User: What surface of the target does this nanobody cover? The target is a MerR family transcriptional regulator from Chromatiaceae.

Target sequence: MPESFTNDALVTQPQLKRITGNVSDMTIWRWRRAGLLPEPTNIRGRNYWRARDVHAVLNRLMAQGAMAA

Starting nanobody: QVQLVESGGGSVQAGGSLRLSCAASGYTLSNGLVGWFRQAPGKEREGVAALVGGGSIKYYADSVKGRFTVSLDNAKNTVYLQMNSLKPEDTALYYCAAFIEVSDGDDGGRSRWYWGQGTQVTVSA

Structure prediction before any mutation:
């Protein structure tokens, strides 16, 4: 995956929510609890994920869609 | 009410190209995760290609990388799958799908996949 983004680029929680379809903070929490999204790094009270973590969420959602539907 | 309508399927010889379209209503595709799945006879459904945030992040199955391109036309609210260098193993029913949060008001919504009815792609040797 030659991403246009580096795997180490930081994604904020608002950015993650927008990227995943404007999901709620509760959905982010459900994903963390379910192991679909790792625990964030908290920097000065803001949660961050690496771009690789966002790709992992996308991969898991695509696998879920393949099975559930 | 969310609707996804696929078109562009058909028959083509190996090495050919097709472009699938999926027009959405009731949902703005640039706001979320939308993409393509396929199911060949006797096989499990698989994710093919998808994009998030209007194309900021894209997904491709390993079997289609370098041959297929997913893209979005915001003005038409339509997602495309450009399929090049088609192989007989690409023969399948192709589904457009969007992962959409259903709001319930109290603790946020639950997200789920919404599906089109599918369009057939047949690639002959």

Expert: It covers a largely nonpolar helical face around the target's Leu58, Leu61, Met62 and Gly65, plus the loop from Gly21 to Ser24. Numbering is sequential along each chain, with no antibody scheme. Every structure and binding verdict here comes from computation, not measurement.

User: Does editing the binder's Ile100 to Phe strengthen or weaken the complex?

Expert: It strengthens the predicted complex, so this mutant becomes the working design. In CDR3, Ile100 has no consistent contact, whereas Phe rests on the target's Gly21. Neighboring Glu101 gains a backbone hydrogen bond to that glycine, though it stops packing against Ser24. Glycine leaves its backbone exposed, which probably suits a flat ring.

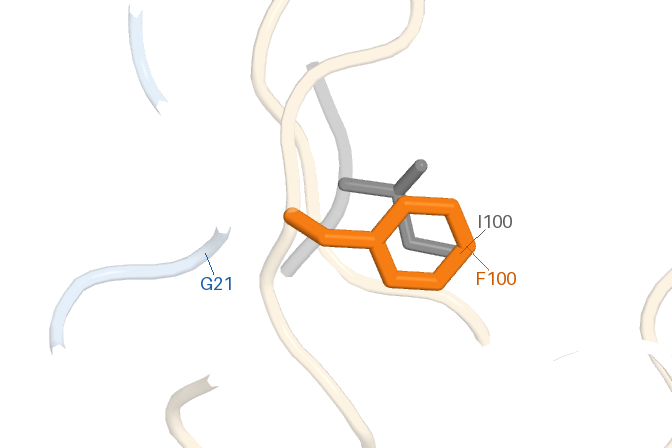
Ile100 to Phe beside Gly21, with the old side chain gray, the new one orange and target residues blue. In every panel, a dashed line is a polar contact in that particular model; a bond that most other predictions lack is treated as absent in the text.

User: Any binding benefit from Ile57 to Arg?

Expert: None, it's a predicted liability. Ile57 in CDR2 lies against the target's Phe5, Ala51, Val54 and His55, while Arg reaches only Met1. The binder's Leu33, Ser56 and Tyr59 also lose contacts. A long, charged side chain seems ill suited to this mostly nonpolar patch.

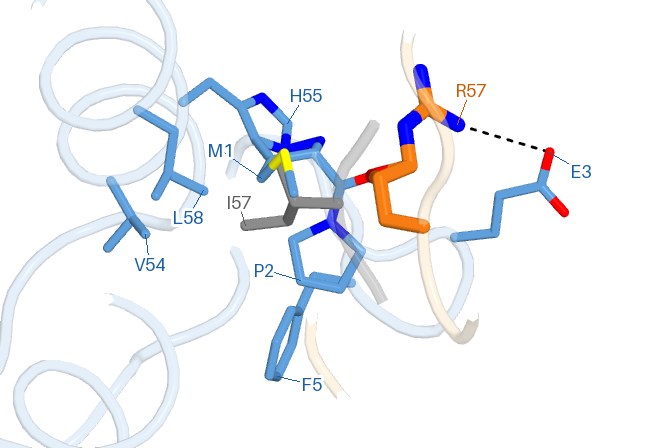
Ile57 to Arg, with the target's Met1, Phe5, Val54 and His55.

User: Is Gly32 to Ala better, worse or the same for binding?

Expert: Better, by prediction, and the working design takes it on. Either residue at this CDR1 position only grazes the target's Arg18, Ile19 and Gly21, but the binder's Tyr27 gains a hydrogen bond to Asn22. Alanine may steady the loop by limiting its backbone freedom.

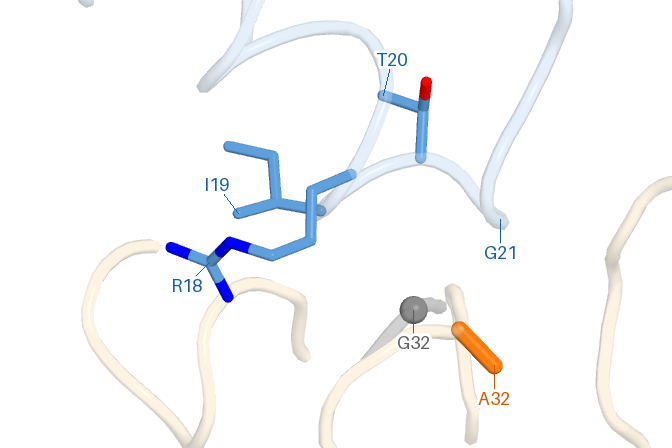
Gly32 to Ala, with the target's Arg18, Ile19 and Gly21.

User: Would ordering Ile57 to Val give me a better binder than I have now?

Expert: No, a worse one is expected. Val keeps isoleucine's contacts with the target's Val54 and His55 and adds Leu58, so the contacts don't explain the decline.

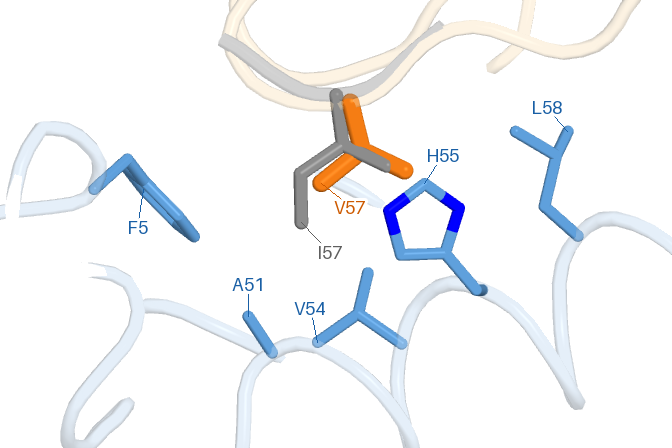
Ile57 to Val, with the target's Val54, His55 and Leu58.

User: Would Asn31 to Leu compromise the hold on the target?

Expert: Yes, the modelled hold loosens. Asn31 in CDR1 skims the target's Arg18, Gly21 and Asn22, and Leu skims just the latter two. Elsewhere, the binder's Tyr27 loses its hydrogen bond and Ile57 leaves Val54 and His55, so the cost may be indirect.

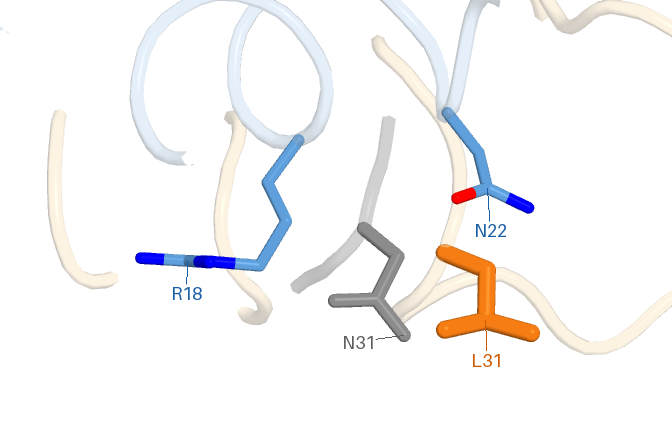
Asn31 to Leu, with the target's Arg18 and Asn22.

User: Which way does affinity move with Tyr27 to Gln?

Expert: Sharply downward, in the prediction. Tyr27 in CDR1 hydrogen-bonds to the target's Asn22, which Gln hardly reaches. The binder's Asn31 picks up Arg18, but Phe100 comes off Gly21. Gln can form hydrogen bonds too, so tyrosine's reach and rigidity probably matter.

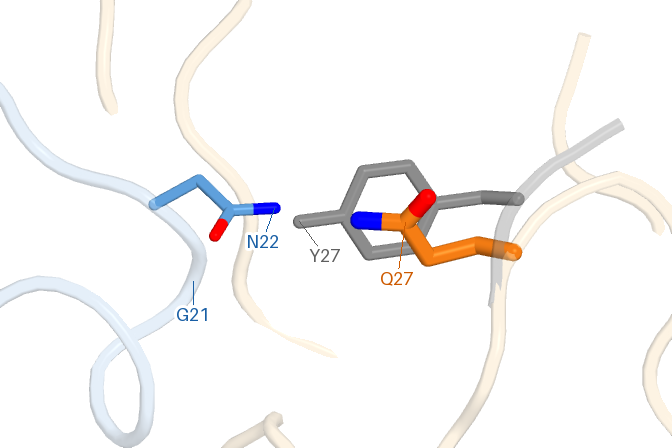
Tyr27 to Gln, with the target's Gly21 and Asn22.

User: Does Trp113 to His strengthen or weaken the complex?

Expert: It greatly weakens the predicted complex. Trp113 in CDR3 covers the target's Leu61, Met62 and Gly65 and hydrogen-bonds to the Leu61 backbone. The mutant cannot be placed reliably, so its contacts are unknown. Presumably the smaller, more polar ring cannot cover the same stretch of helix.

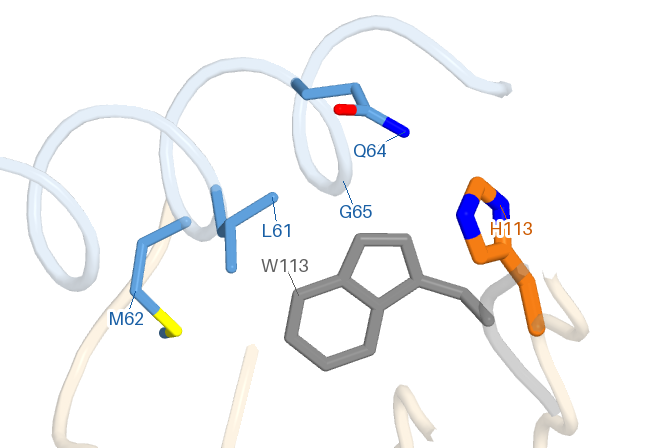
Trp113 to His, laid onto the earlier design's pose, with the target's Leu61, Met62, Gln64 and Gly65.

User: Any binding benefit from Ile57 to Pro?

Expert: None, it's computed to be a liability. Pro touches the target's Val54 and His55 just as Ile does, leaving the result unexplained by contacts. Its ring might constrain CDR2 awkwardly.

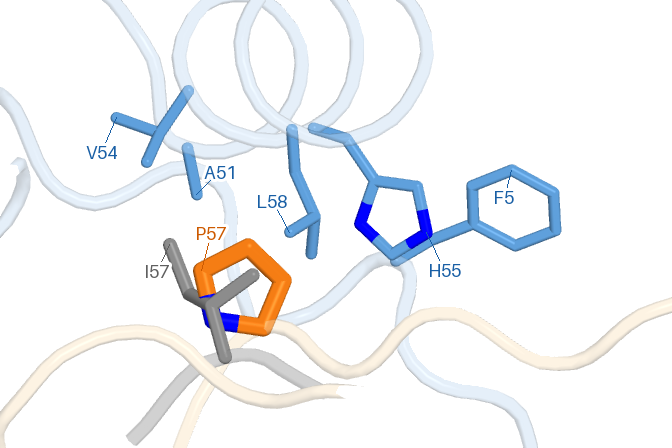
Ile57 to Pro, with the target's Val54, His55 and nearby residues.

User: Is Ala32 to Val better, worse or the same?

Expert: Far worse for predicted binding. Val presses on the target's Gly21, which Ala only brushes. Closer contact need not help: a branched side chain may crowd the spot where the binder's Phe100 and Glu101 also meet the loop.

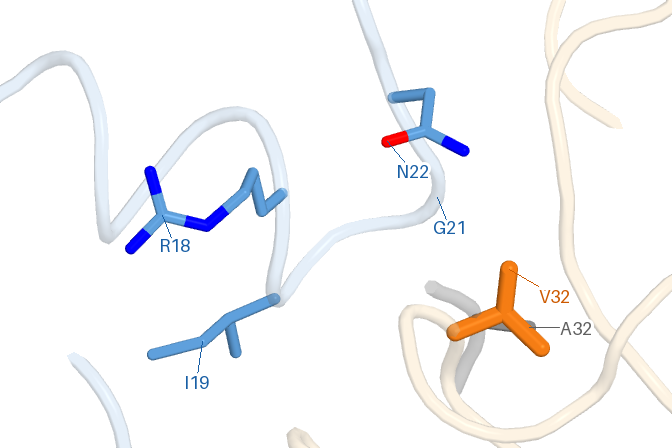
Ala32 to Val, with the target's Arg18, Ile19, Gly21 and Asn22.

User: Would ordering Phe100 to Gly get me a better binder?

Expert: No, a much worse one is predicted. Without the ring, little contact with the target's Gly21 remains, and the hydrogen bonds from the binder's Tyr27 to Asn22 and Glu101 to Gly21 disappear. Phe appears to support the whole arrangement around this loop.

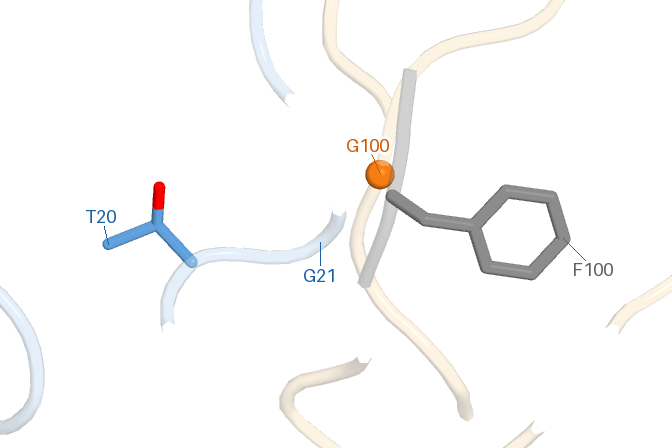
Phe100 to Gly, with the target's Thr20 and Gly21.

User: Would Ile57 to Thr compromise the hold?

Expert: Yes, severely, according to the prediction. Thr gives up the target's Val54 and His55 without finding a lasting partner, and the binder's Tyr59 loses Asn59. Thr resembles Val in shape but costs more, suggesting that its hydroxyl is unwelcome here.

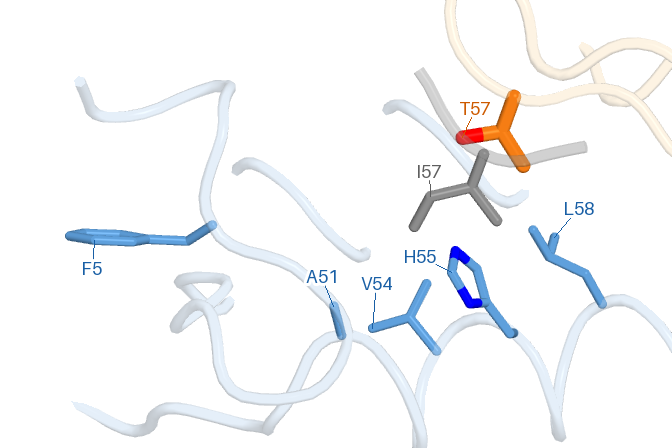
Ile57 to Thr, with the target's Val54, His55 and nearby residues.

User: Which direction does affinity take with Ala32 to Tyr?

Expert: Predicted affinity falls steeply. Alanine's light touch becomes packing against the target's Gly21, and the binder's Tyr27 loses its bond to Asn22. Together with Val, this suggests room for a methyl group and little more.

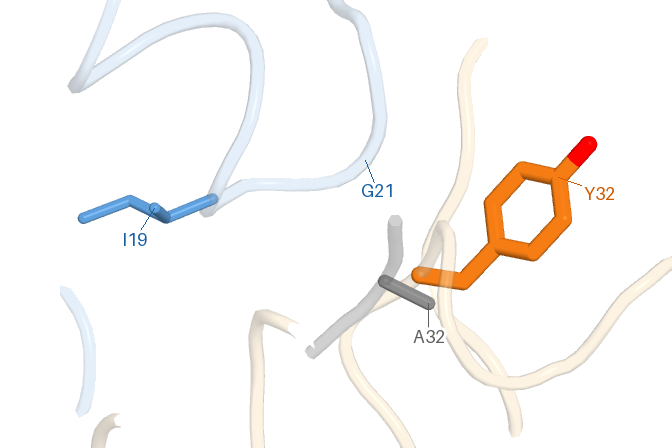
Ala32 to Tyr, with the target's Ile19 and Gly21.

User: Does Val52 to Ala strengthen or weaken the complex?

Expert: It strengthens the modelled complex and joins the working design. Val52 in CDR2 sits against the target's Ile19, whereas Ala meets Leu58. The binder's Ile57 shifts from Val54 and His55 to Ile19 and Leu58, and Tyr59 trades packing on Asn59 for a hydrogen bond to His55. The smaller side chain probably lets CDR2 settle into a closer fit.

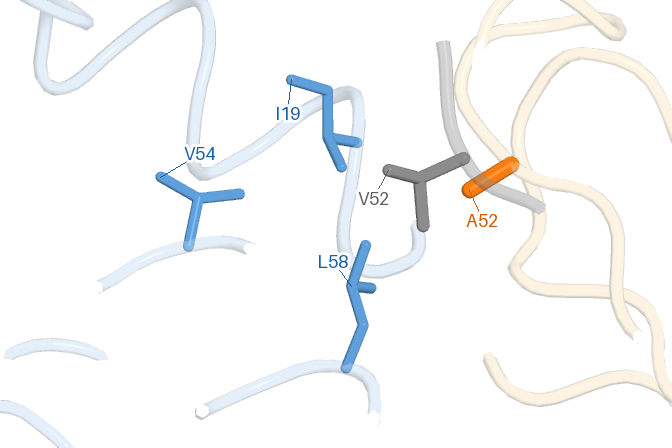
Val52 to Ala, with the target's Ile19, Val54 and Leu58.

User: Any binding benefit from Leu33 to Phe?

Expert: No predicted benefit or harm, so Leu stays. At this CDR1 position, Phe keeps the target's Leu58 and Leu61 and adds Met62, but the binder's Ala52 and Ile57 both lose Leu58. The gain and losses may cancel.

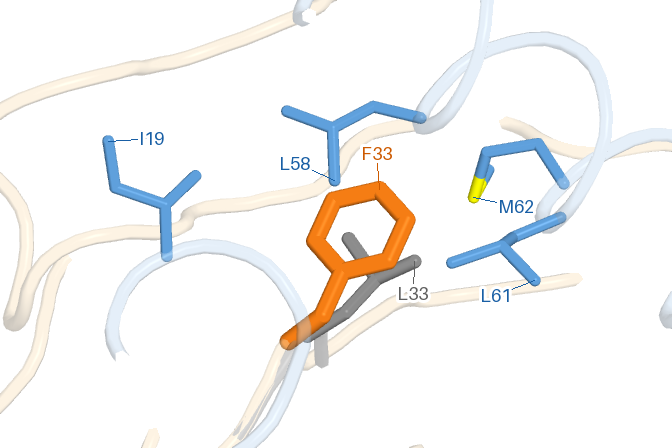
Leu33 to Phe, with the target's Ile19, Leu58, Leu61 and Met62.

User: On the current working design, is Asn31 to Leu better, worse or the same?

Expert: Predicted binding is about the same, and Asn stays. Both residues only brush the target's Arg18, Gly21 and Asn22, and this time no contacts are lost elsewhere. The earlier penalty seems to depend on the surrounding design, which then had Val52.

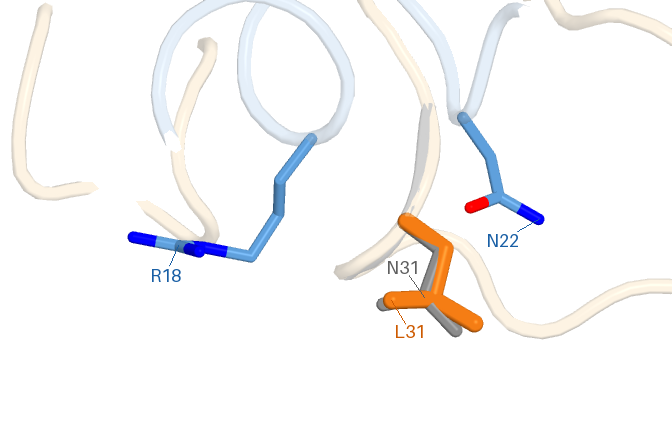
Asn31 to Leu, with the target's Arg18 and Asn22.

User: Would ordering Glu101 to Leu give me a better binder?

Expert: No, the prediction is for a far worse one. Glu101 in CDR3 packs against the target's Val23 and Ser24, and hydrogen-bonds to the Gly21 and Ser24 backbones and the Ser24 and Thr27 side chains. Leu keeps no stable contact, and the binder's Ala52 loses Leu58. A nonpolar side chain cannot accept hydrogen bonds, which likely explains the loss.

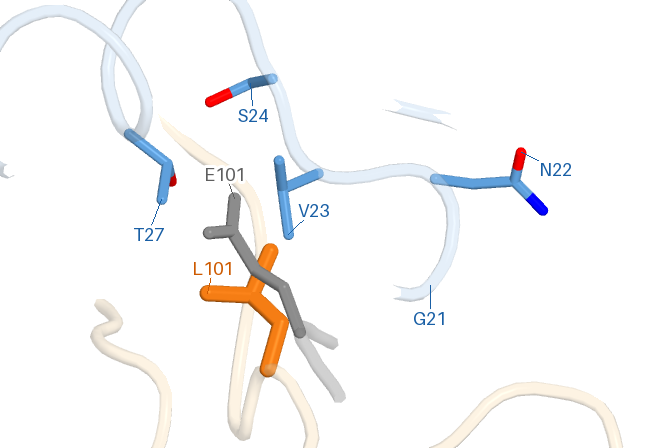
Glu101 to Leu, with the target's Gly21, Val23, Ser24 and Thr27.

User: Would Leu33 to Val compromise the hold?

Expert: Unlikely, as the computed hold stays about level, and Leu is retained. Val exchanges the target's Leu58 and Leu61 for Thr20. The binder's Tyr59 moves from His55 to Asn59 and Met62, while Arg45 gains a hydrogen bond to the Gly65 backbone. The interface seems to compensate by rearranging.

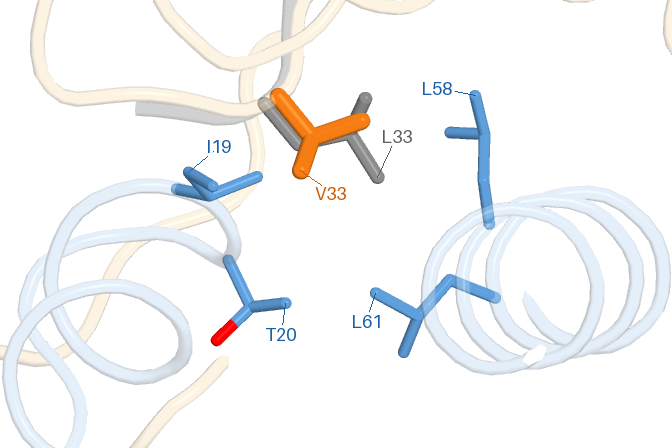
Leu33 to Val, with the target's Ile19, Thr20, Leu58 and Leu61.

User: Which design comes out best overall?

Expert: The one combining Ile100 to Phe, Gly32 to Ala and Val52 to Ala. Its predicted binding is far better than the starting nanobody's, and its interface is modelled with confidence.

Final sequence: QVQLVESGGGSVQAGGSLRLSCAASGYTLSNALVGWFRQAPGKEREGVAALAGGGSIKYYADSVKGRFTVSLDNAKNTVYLQMNSLKPEDTALYYCAAFFEVSDGDDGGRSRWYWGQGTQVTVSA

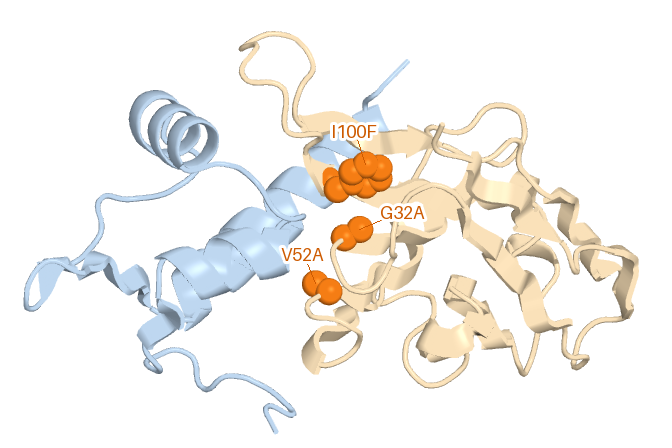
The whole final complex, with the target pale blue, the binder pale orange and side chains that differ from the start as orange spheres.

User: What does this target want from a binder?

Expert: At the target's Gly21 to Thr27 stretch, the predictions favor a flat ring and well-placed hydrogen bonds: the binder's Phe100 over Gly21, Tyr27 reaching Asn22, and Glu101 engaging Ser24 and Thr27.

On the helical face, they favor nonpolar coverage, with Trp113 across the target's Leu61, Met62 and Gly65, and Ile57 against Phe5, Ile19 and Leu58. The binder's Phe37, Tyr59 and Phe99 also line this face, though no edit tests them. Alanine is the preferred residue tried at binder positions 32 and 52, while 33 accepts Leu, Phe or Val, and Leu at 31 offers no gain.

The predictions argue against bulk at binder position 32, smaller side chains at 27, 100 or 113, a nonpolar residue at 101, and any of the tested replacements for Ile57, especially Thr.